# Mutations in an antibody Fv against a clostridial DUF2508 protein

The target was a DUF2508 domain-containing protein from Clostridia.

Target sequence: MIFMFFSKKNASKQAYRRETNELKRQIELSKTAILSAQNQFEQVVDPTLVDCYIYELNAAQLRYQFLLRRLKKRELQEV

Starting Fv, numbered sequentially along each chain: VH: QITLKESGPTLVKPTQTLTLTCTVSGFSLSDYGFHWIRQPPGKALEWLGVILRAGSKDYNAAFMSRLTITKDNSKNQVVLTMNNMDPVDTATYYCARSGKLGLALRYWGQGTLVTVSS VL: DIQMTQSPSSLSASVGDRVTITCKASQDIILFLAWYQQKPGKAPKLLIYDATKRHTGVPDRFSGSGYGTDFTFTISSLQPEDIATYFCQQYFMISPTFGQGTKLEIK

Structure prediction before any mutation:
């Protein structure tokens, strides 16, 4: 019983850390995708498609901001 | 040569509707997004809104109940309409064009001062 | 809304001085920041975009740096014609916001 309790507590701490590290990875991928999309806009000539990319980029930037707020909340909880 | 020029009334009475026209030349209006920005005397710039290439619009939430932005590609004109003017709306009004990427404002009109008073 | 806060509000410097102006964003805007120069009675002029890139025709003495929330605009050697108000603008969101401006004067 005591051994199983300590094992569950350690697994829960590891799961929390894995989730936090995955969130950090998703933030970096999202940042990279935003920057790469910005560089690719130079080759687009169709006006409607450019507007589509602008709105898609804006949505990605909102998601990036959400991920950053979520990470900050988790890091404050770890302190 | 790329130019933008704002035109419209310079004096408006409180409660009246302001209509400003931005006339452009040197490029196709359909290829770019257009912004309206204002600057009260001695104060910071305030973004009012944008009309995108295909006609989609976005407005500053503080002004959206009073704003309409339209464009007429055949006349090379972007039009700002702002209802229910108040003396605090006294400002220089600018139209501006972004570059192809991002929303950095590469080209600005010279601006037009609109005074709102009785 | 992403608020942009500039420091200082005004600045006096001598010709040849290095001038530094800062801009802080209320949230992370990555690199989506521009710097403008506005001379009295004139429309703003784009100097720097994407935090660090000089717009075409902008002299080398103007530069920008920063990433995330903290950005810096530098004039490496102040010239008499650089008397103006300088301000930043974020365009991370489709609804841009502007800093309040920094008035630069020559001593």
């Amino acid at each position: 019983m005591i051994f199983m309790f300590f094992s569950k507590k350690n697994a829960s701490k590891q799961a929390y850390r894995r989730e936090t590290n995955e969130l950090k990875r998703q933030i970096e991928l999202s940042k990279t995708a935003i920057l790469s999309a910005q560089n690719q806009f130079e080759q687009v000539v169709d006006p409607t498609l450019v507007d589509c990319y602008i709105y898609e980029l804006n949505a990605a930037q909102l998601r990036y901001q959400f991920l950053l707020r979520r990470l900050k909340k988790r890091e404050l909880q770890e302190v | 040569q790329i130019t933008l020029k704002e035109s419209g009334p310079t004096l408006v009475k409180p409660t009246q509707t302001l209509t400003l026209t931005c006339t452009v030349s040197g490029f196709s209006l359909s290829d770019y997004g257009f912004h309206w920005i204002r600057q009260p005397p001695g104060k910071a710039l305030e973004w009012l809104g944008v009309i995108l290439r295909a006609g989609s619009k976005d407005y500053n939430a503080a002004f959206m109940s009073r704003l309409t932005i339209t464009k007429d590609n055949s006349k090379n004109q972007v039009v700002l309409t702002m209802n229910n003017m108040d003396p605090v709306d006294t400002a220089t009004y600018y139209c501006a064009r972004s570059g192809k990427l991002g929303l950095a404002l590469r080209y600005w009109g010279q601006g037009t001062l609109v005074t709102v008073s009785s | 809304d992403i608020q942009m806060t500039q420091s200082p509000s005004s600045l006096s410097a001598s010709v040849g001085d290095r001038v530094t102006i800062t801009c802080k964003a209320s949230q992370d805007i990555i690199l989506f920041l521009a710097w403008y120069q506005q001379k009295p009675g004139k429309a703003p002029k784009l100097l720097i975009y994407d935090a660090t890139k000089r717009h075409t025709g902008v002299p080398d003495r103007f530069s920008g740096s920063g990433y995330g929330t903290d950005f810096t605009f530098t004039i490496s050697s102040l010239q008499p014609e650089d008397i103006a108000t300088y301000f930043c603008q974020q365009y991370f969101m489709i609804s841009p916001t502007f800093g309040q401006g920094t008035k630069l004067e020559i001593k």

All structures and binding outcomes described here were computed, and none was measured.

## Light F92->A

Light F92->A, in CDR-L3, gave a predicted gain over the starting design and became the baseline. The phenylalanine had rested against target Q61, Y64 and Q65, whereas alanine kept only the backbone hydrogen bond to Q61. Elsewhere, heavy L52 reached target I54 and light M93 reached target Q61. Removing the ring may have let the Fv settle more closely against the helix.

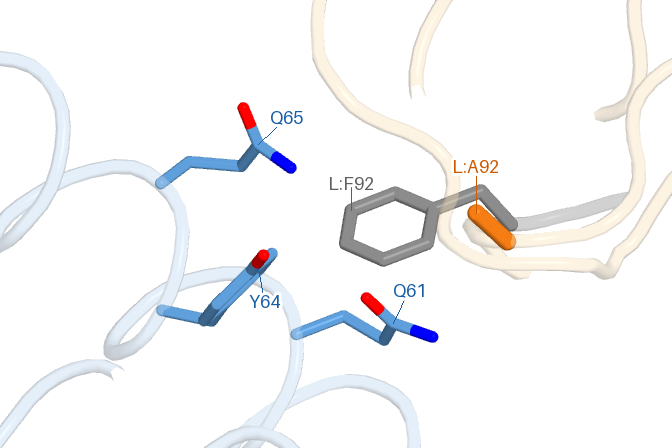
Light F92->A, with the old side chain in gray, the new one in orange and target Q61, Y64 and Q65 in blue. Throughout, dashed lines are the polar contacts of just the one model drawn; the text follows the consensus of the predictions, so the two can differ.

## Light A92->G

Light A92->G was predicted to weaken binding, so alanine stayed. Glycine lost the backbone hydrogen bond to target Q61 and only grazed that residue. Light F32 and I94 also lost packing, which new polar contacts near target Q38 and E42 apparently did not offset. The position seemed to suit a small side chain, with glycine perhaps leaving the loop too flexible.

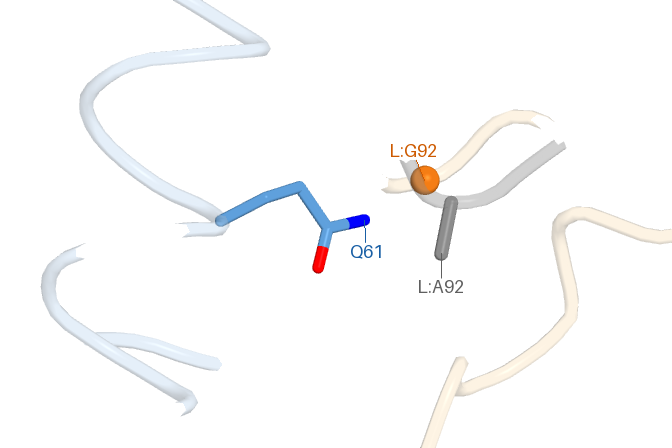
Light A92->G beside target Q61.

## Heavy R53->V + light M93->L

The candidate carrying heavy R53->V + light M93->L was more likely to bind, by the model, and both mutations were carried forward. In CDR-H2, valine preserved the arginine's packing against target P47 and V50 and its backbone hydrogen bond to D51, while heavy G55 and S56 gained backbone bonds to the same aspartate. In CDR-L3, leucine kept the methionine's contact with target L62 but not with Q61. A compact nonpolar residue plausibly suited the target's proline and valine, although neither mutation could be credited separately.

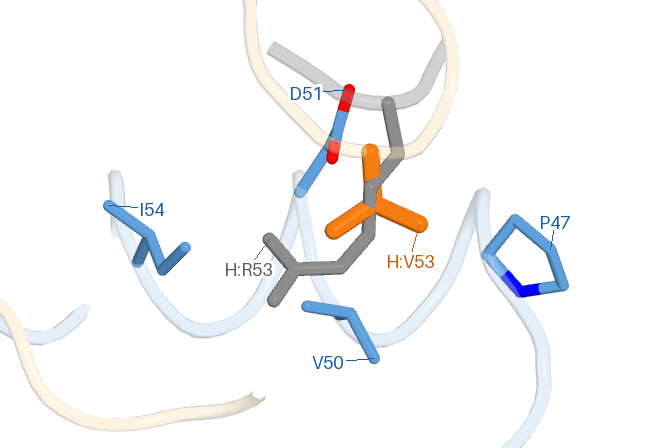
Heavy R53->V with target P47, V50, D51 and I54.

## Light Q27->L + light D28->L

A large predicted loss followed light Q27->L + light D28->L in CDR-L1, and the pair was dropped. Light L27 lay against target Q65, as the glutamine had. Light L28 retained contact with target Q65 and L68 but lost the aspartate's hydrogen bond and packing with Y64. This pointed to position 28 as the likelier cause, since a leucine side chain cannot accept a hydrogen bond.

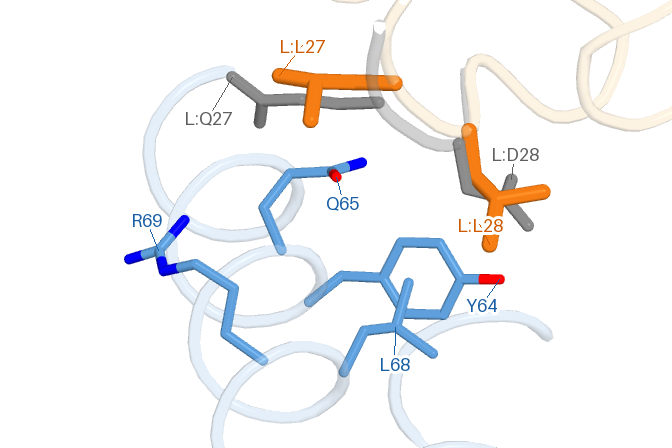
Light Q27->L + light D28->L near target Y64, Q65, L68 and R69.

## Heavy L52->M + light I94->T

Heavy L52->M + light I94->T made the Fv less likely to bind, by the model, and the baseline stood. Methionine in CDR-H2 covered target D51, I54 and Y55 just as leucine had. Threonine in CDR-L3 held on to target N58 but gave up the isoleucine's packing against I54 and Y55. The smaller, more polar residue probably covered that hydrophobic patch poorly.

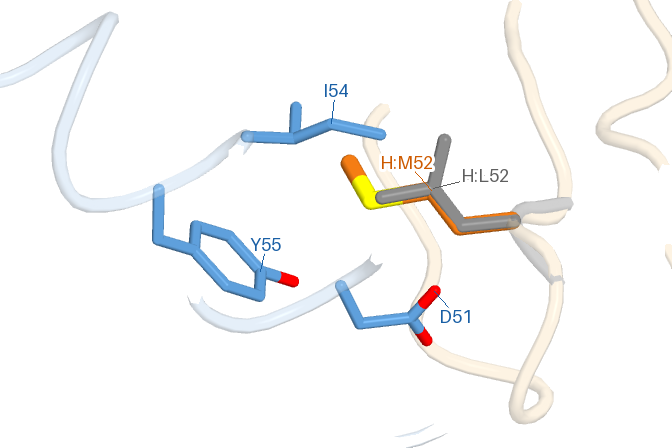
Heavy L52->M against target D51, I54 and Y55.

## Light D28->W

Light D28->W was predicted to weaken binding greatly and was not kept. Tryptophan made backbone hydrogen bonds to target Q61 and Q65 and still touched L68, but the aspartate's contacts with Y64 disappeared. Leucine had lost the same contacts, and this single mutation supported the inference that the tyrosine favored a small hydrogen-bond acceptor over hydrophobic bulk.

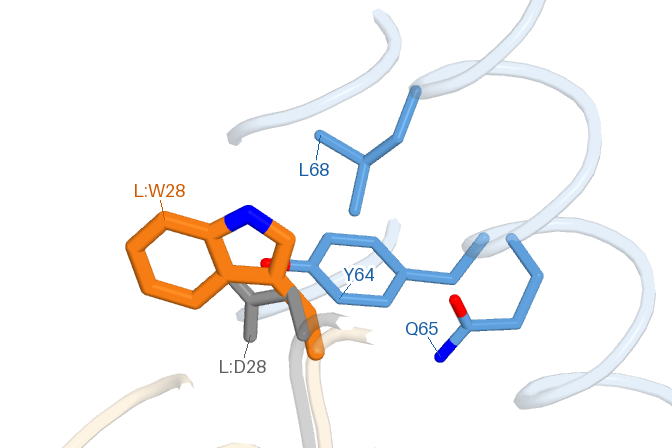
Light D28->W with target Y64, Q65 and L68.

## Heavy V53->N + light I94->H

Combining heavy V53->N + light I94->H produced a large predicted loss, leaving the baseline in place. Asparagine reproduced the valine's contacts, although nearby heavy G55 lost its backbone bond to target D51. Histidine kept the backbone bond to target N58 but none of the isoleucine's packing against I54, Y55 and N58. As with threonine, a more polar residue at light 94 seemed to fit poorly, though either mutation could have contributed.

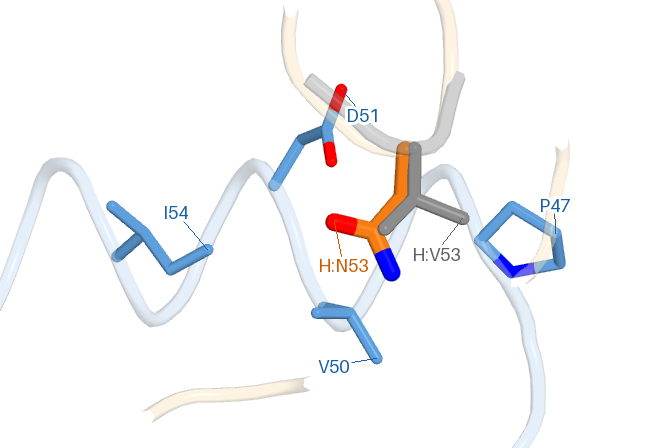
Heavy V53->N beside target P47, V50, D51 and I54.

## Light I30->Y

With light I30->Y in CDR-L1, the candidate was far less likely to bind, by the model, and isoleucine was retained. Both side chains contacted target K31, I34, L35 and Y64, so the local contacts did not explain the result. Farther away, heavy G55 and S56 lost backbone bonds to target D51, and heavy L101 left target F41. The larger ring may have shifted the whole Fv.

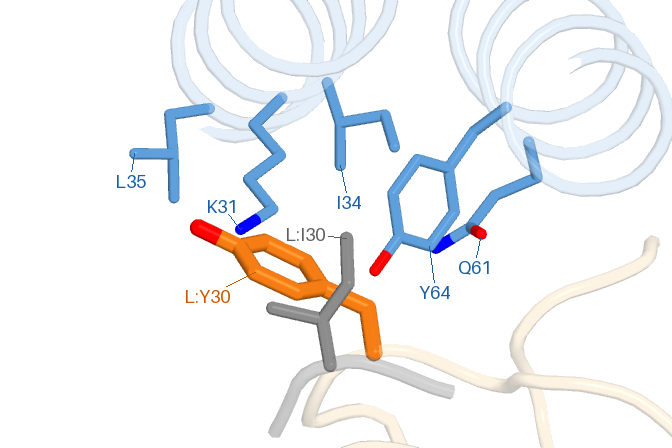
Light I30->Y among target K31, I34, L35, Q61 and Y64.

## Heavy V53->Y + heavy A54->H

Heavy V53->Y + heavy A54->H brought a large predicted loss and was set aside. In the baseline, both small residues lay against target P47 and made backbone hydrogen bonds to D51. The candidate could not be placed reliably on the target, so its contacts were unknown. Two rings may have crowded a turn that needed to approach closely.

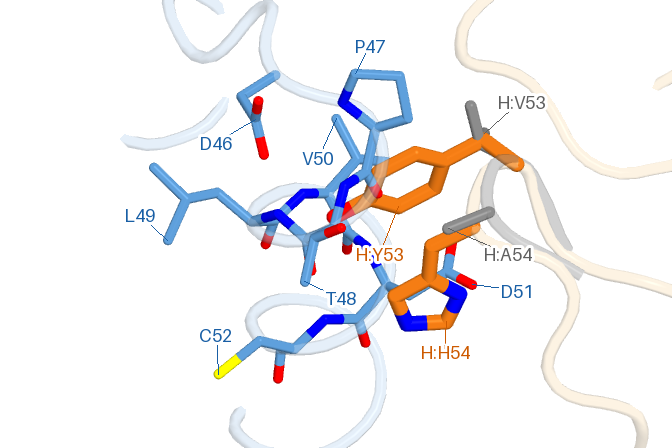
Heavy V53->Y + heavy A54->H laid onto the baseline pose, with target D46 through C52.

## Light K53->T

Light K53->T, in CDR-L2, left predicted binding essentially unchanged and was not adopted. Neither lysine nor threonine made a persistent contact with the target, consistent with a position outside the main interface.

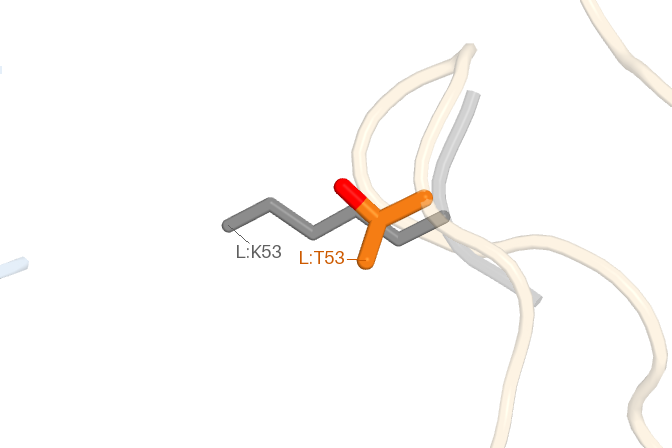
Light K53->T, with no target residue close enough to be drawn.

## Heavy G102->R

Heavy G102->R, in CDR-H3, was predicted to strengthen binding and entered the baseline. Where glycine had made no stable contact, arginine lay along target Q38 and formed a salt bridge with E42. Its neighbor, heavy L101, gained a backbone hydrogen bond to target Q38 and packing against I54. The long, positive side chain appeared to extend the interface onto a polar, acidic surface.

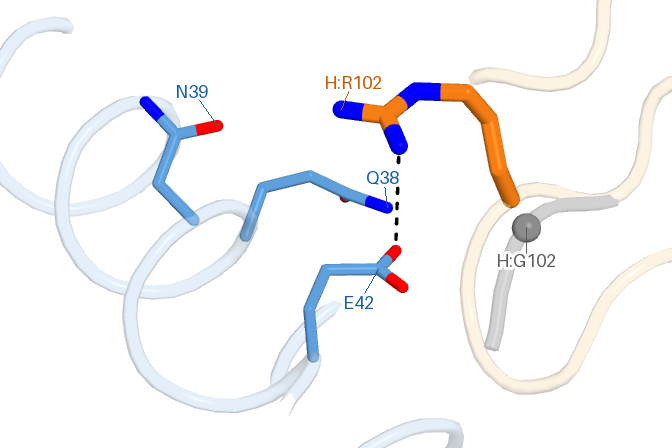
Heavy G102->R with target Q38, N39 and E42.

## Heavy L52->N

The mutation heavy L52->N caused a large predicted loss, and leucine remained. Asparagine formed a hydrogen bond to target D51 and still touched I54, but lacked the leucine's packing against D51 and Y55. Heavy D58 also lost its hydrogen bond to target Y55. The new polar bond seemed a poor exchange for nonpolar coverage of the tyrosine.

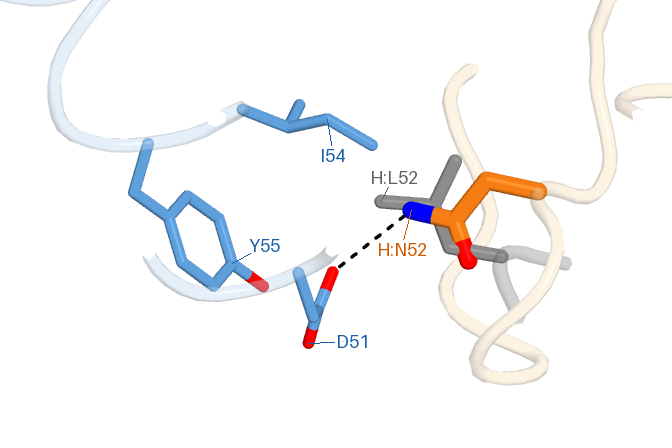
Heavy L52->N near target D51, I54 and Y55.

## Heavy L52->M

On its own, heavy L52->M made little difference to predicted binding, and the baseline kept leucine. Methionine preserved the packing against target D51, I54 and Y55, suggesting that light I94->T had driven the earlier loss when the two were paired. The salt bridge from heavy R102 to target E42 and the backbone bond from heavy L101 to target Q38 both vanished without evident cost, so neither appeared indispensable.

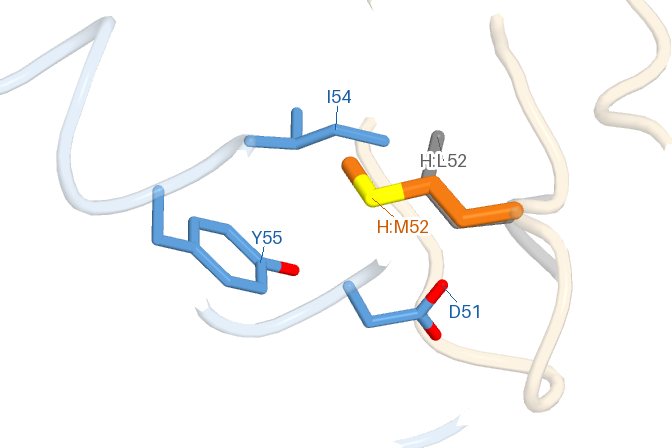
Heavy L52->M beside target D51, I54 and Y55.

## Heavy K100->R

Predicted binding was about the same after heavy K100->R in CDR-H3, which was not carried forward. Lysine had only brushed target V44, V45, V50 and I54, while arginine hydrogen-bonded to the backbone of V45 and rested against V50. The contacts did not explain why this closer engagement brought no benefit.

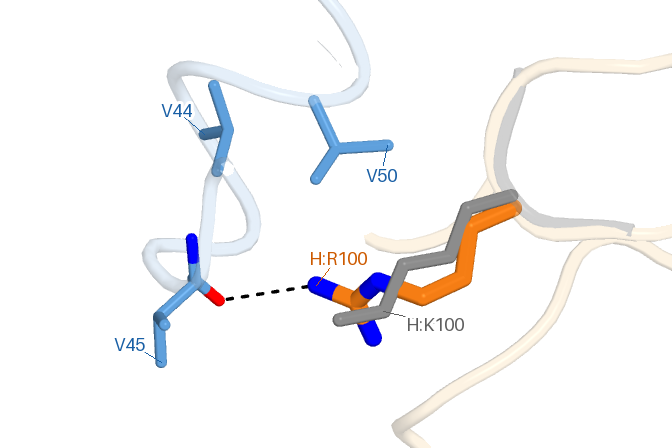
Heavy K100->R with target V44, V45 and V50.

## Heavy R102->D

Heavy R102->D resulted in a predicted loss, so arginine was kept. Aspartate scarcely reached target Q38 and could not form the salt bridge with E42, and heavy L101 lost its contacts with target Q38 and I54. Shorter reach and a negative charge near the glutamate may both have contributed.

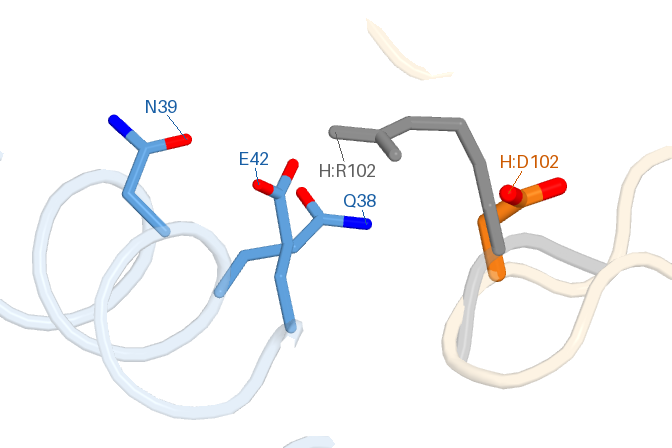
Heavy R102->D near target Q38, N39 and E42.

## The final design and the target's preferences

The best candidate carried heavy R53->V + heavy G102->R + light F92->A + light M93->L. By the model, it was far more likely to bind than the starting design, and its interface was predicted with confidence.

Final sequence: VH: QITLKESGPTLVKPTQTLTLTCTVSGFSLSDYGFHWIRQPPGKALEWLGVILVAGSKDYNAAFMSRLTITKDNSKNQVVLTMNNMDPVDTATYYCARSGKLRLALRYWGQGTLVTVSS VL: DIQMTQSPSSLSASVGDRVTITCKASQDIILFLAWYQQKPGKAPKLLIYDATKRHTGVPDRFSGSGYGTDFTFTISSLQPEDIATYFCQQYALISPTFGQGTKLEIK

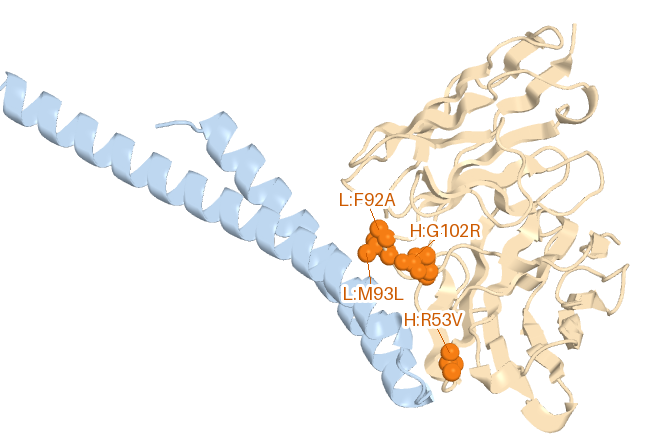
The final complex, with the target in pale blue, the Fv in pale orange and the side chains that differ from the start as orange spheres.

The predictions favored nonpolar coverage of target I54 and Y55, supplied by leucine or methionine at heavy 52 and isoleucine at light 94. Around that patch, they favored aspartate at light 28 for target Y64, isoleucine at light 30 for target I34 and L35, and arginine at heavy 102 for target Q38 and E42. Alanine suited light 92, beside target Q61, better than either phenylalanine or glycine. Compact residues at heavy 53 and 54, with their backbones bonded to target D51, and leucine at light 93, against target L62, were supported only by paired mutations.

The predictions argued against polar replacements at heavy 52 and probably light 94, hydrophobic replacements at light 28, a negative charge at heavy 102, and rings at light 30 or at heavy 53 and 54 together. Overall, they favored side chains that matched the local chemistry and were compact enough to preserve the loops' backbone hydrogen bonds to the target.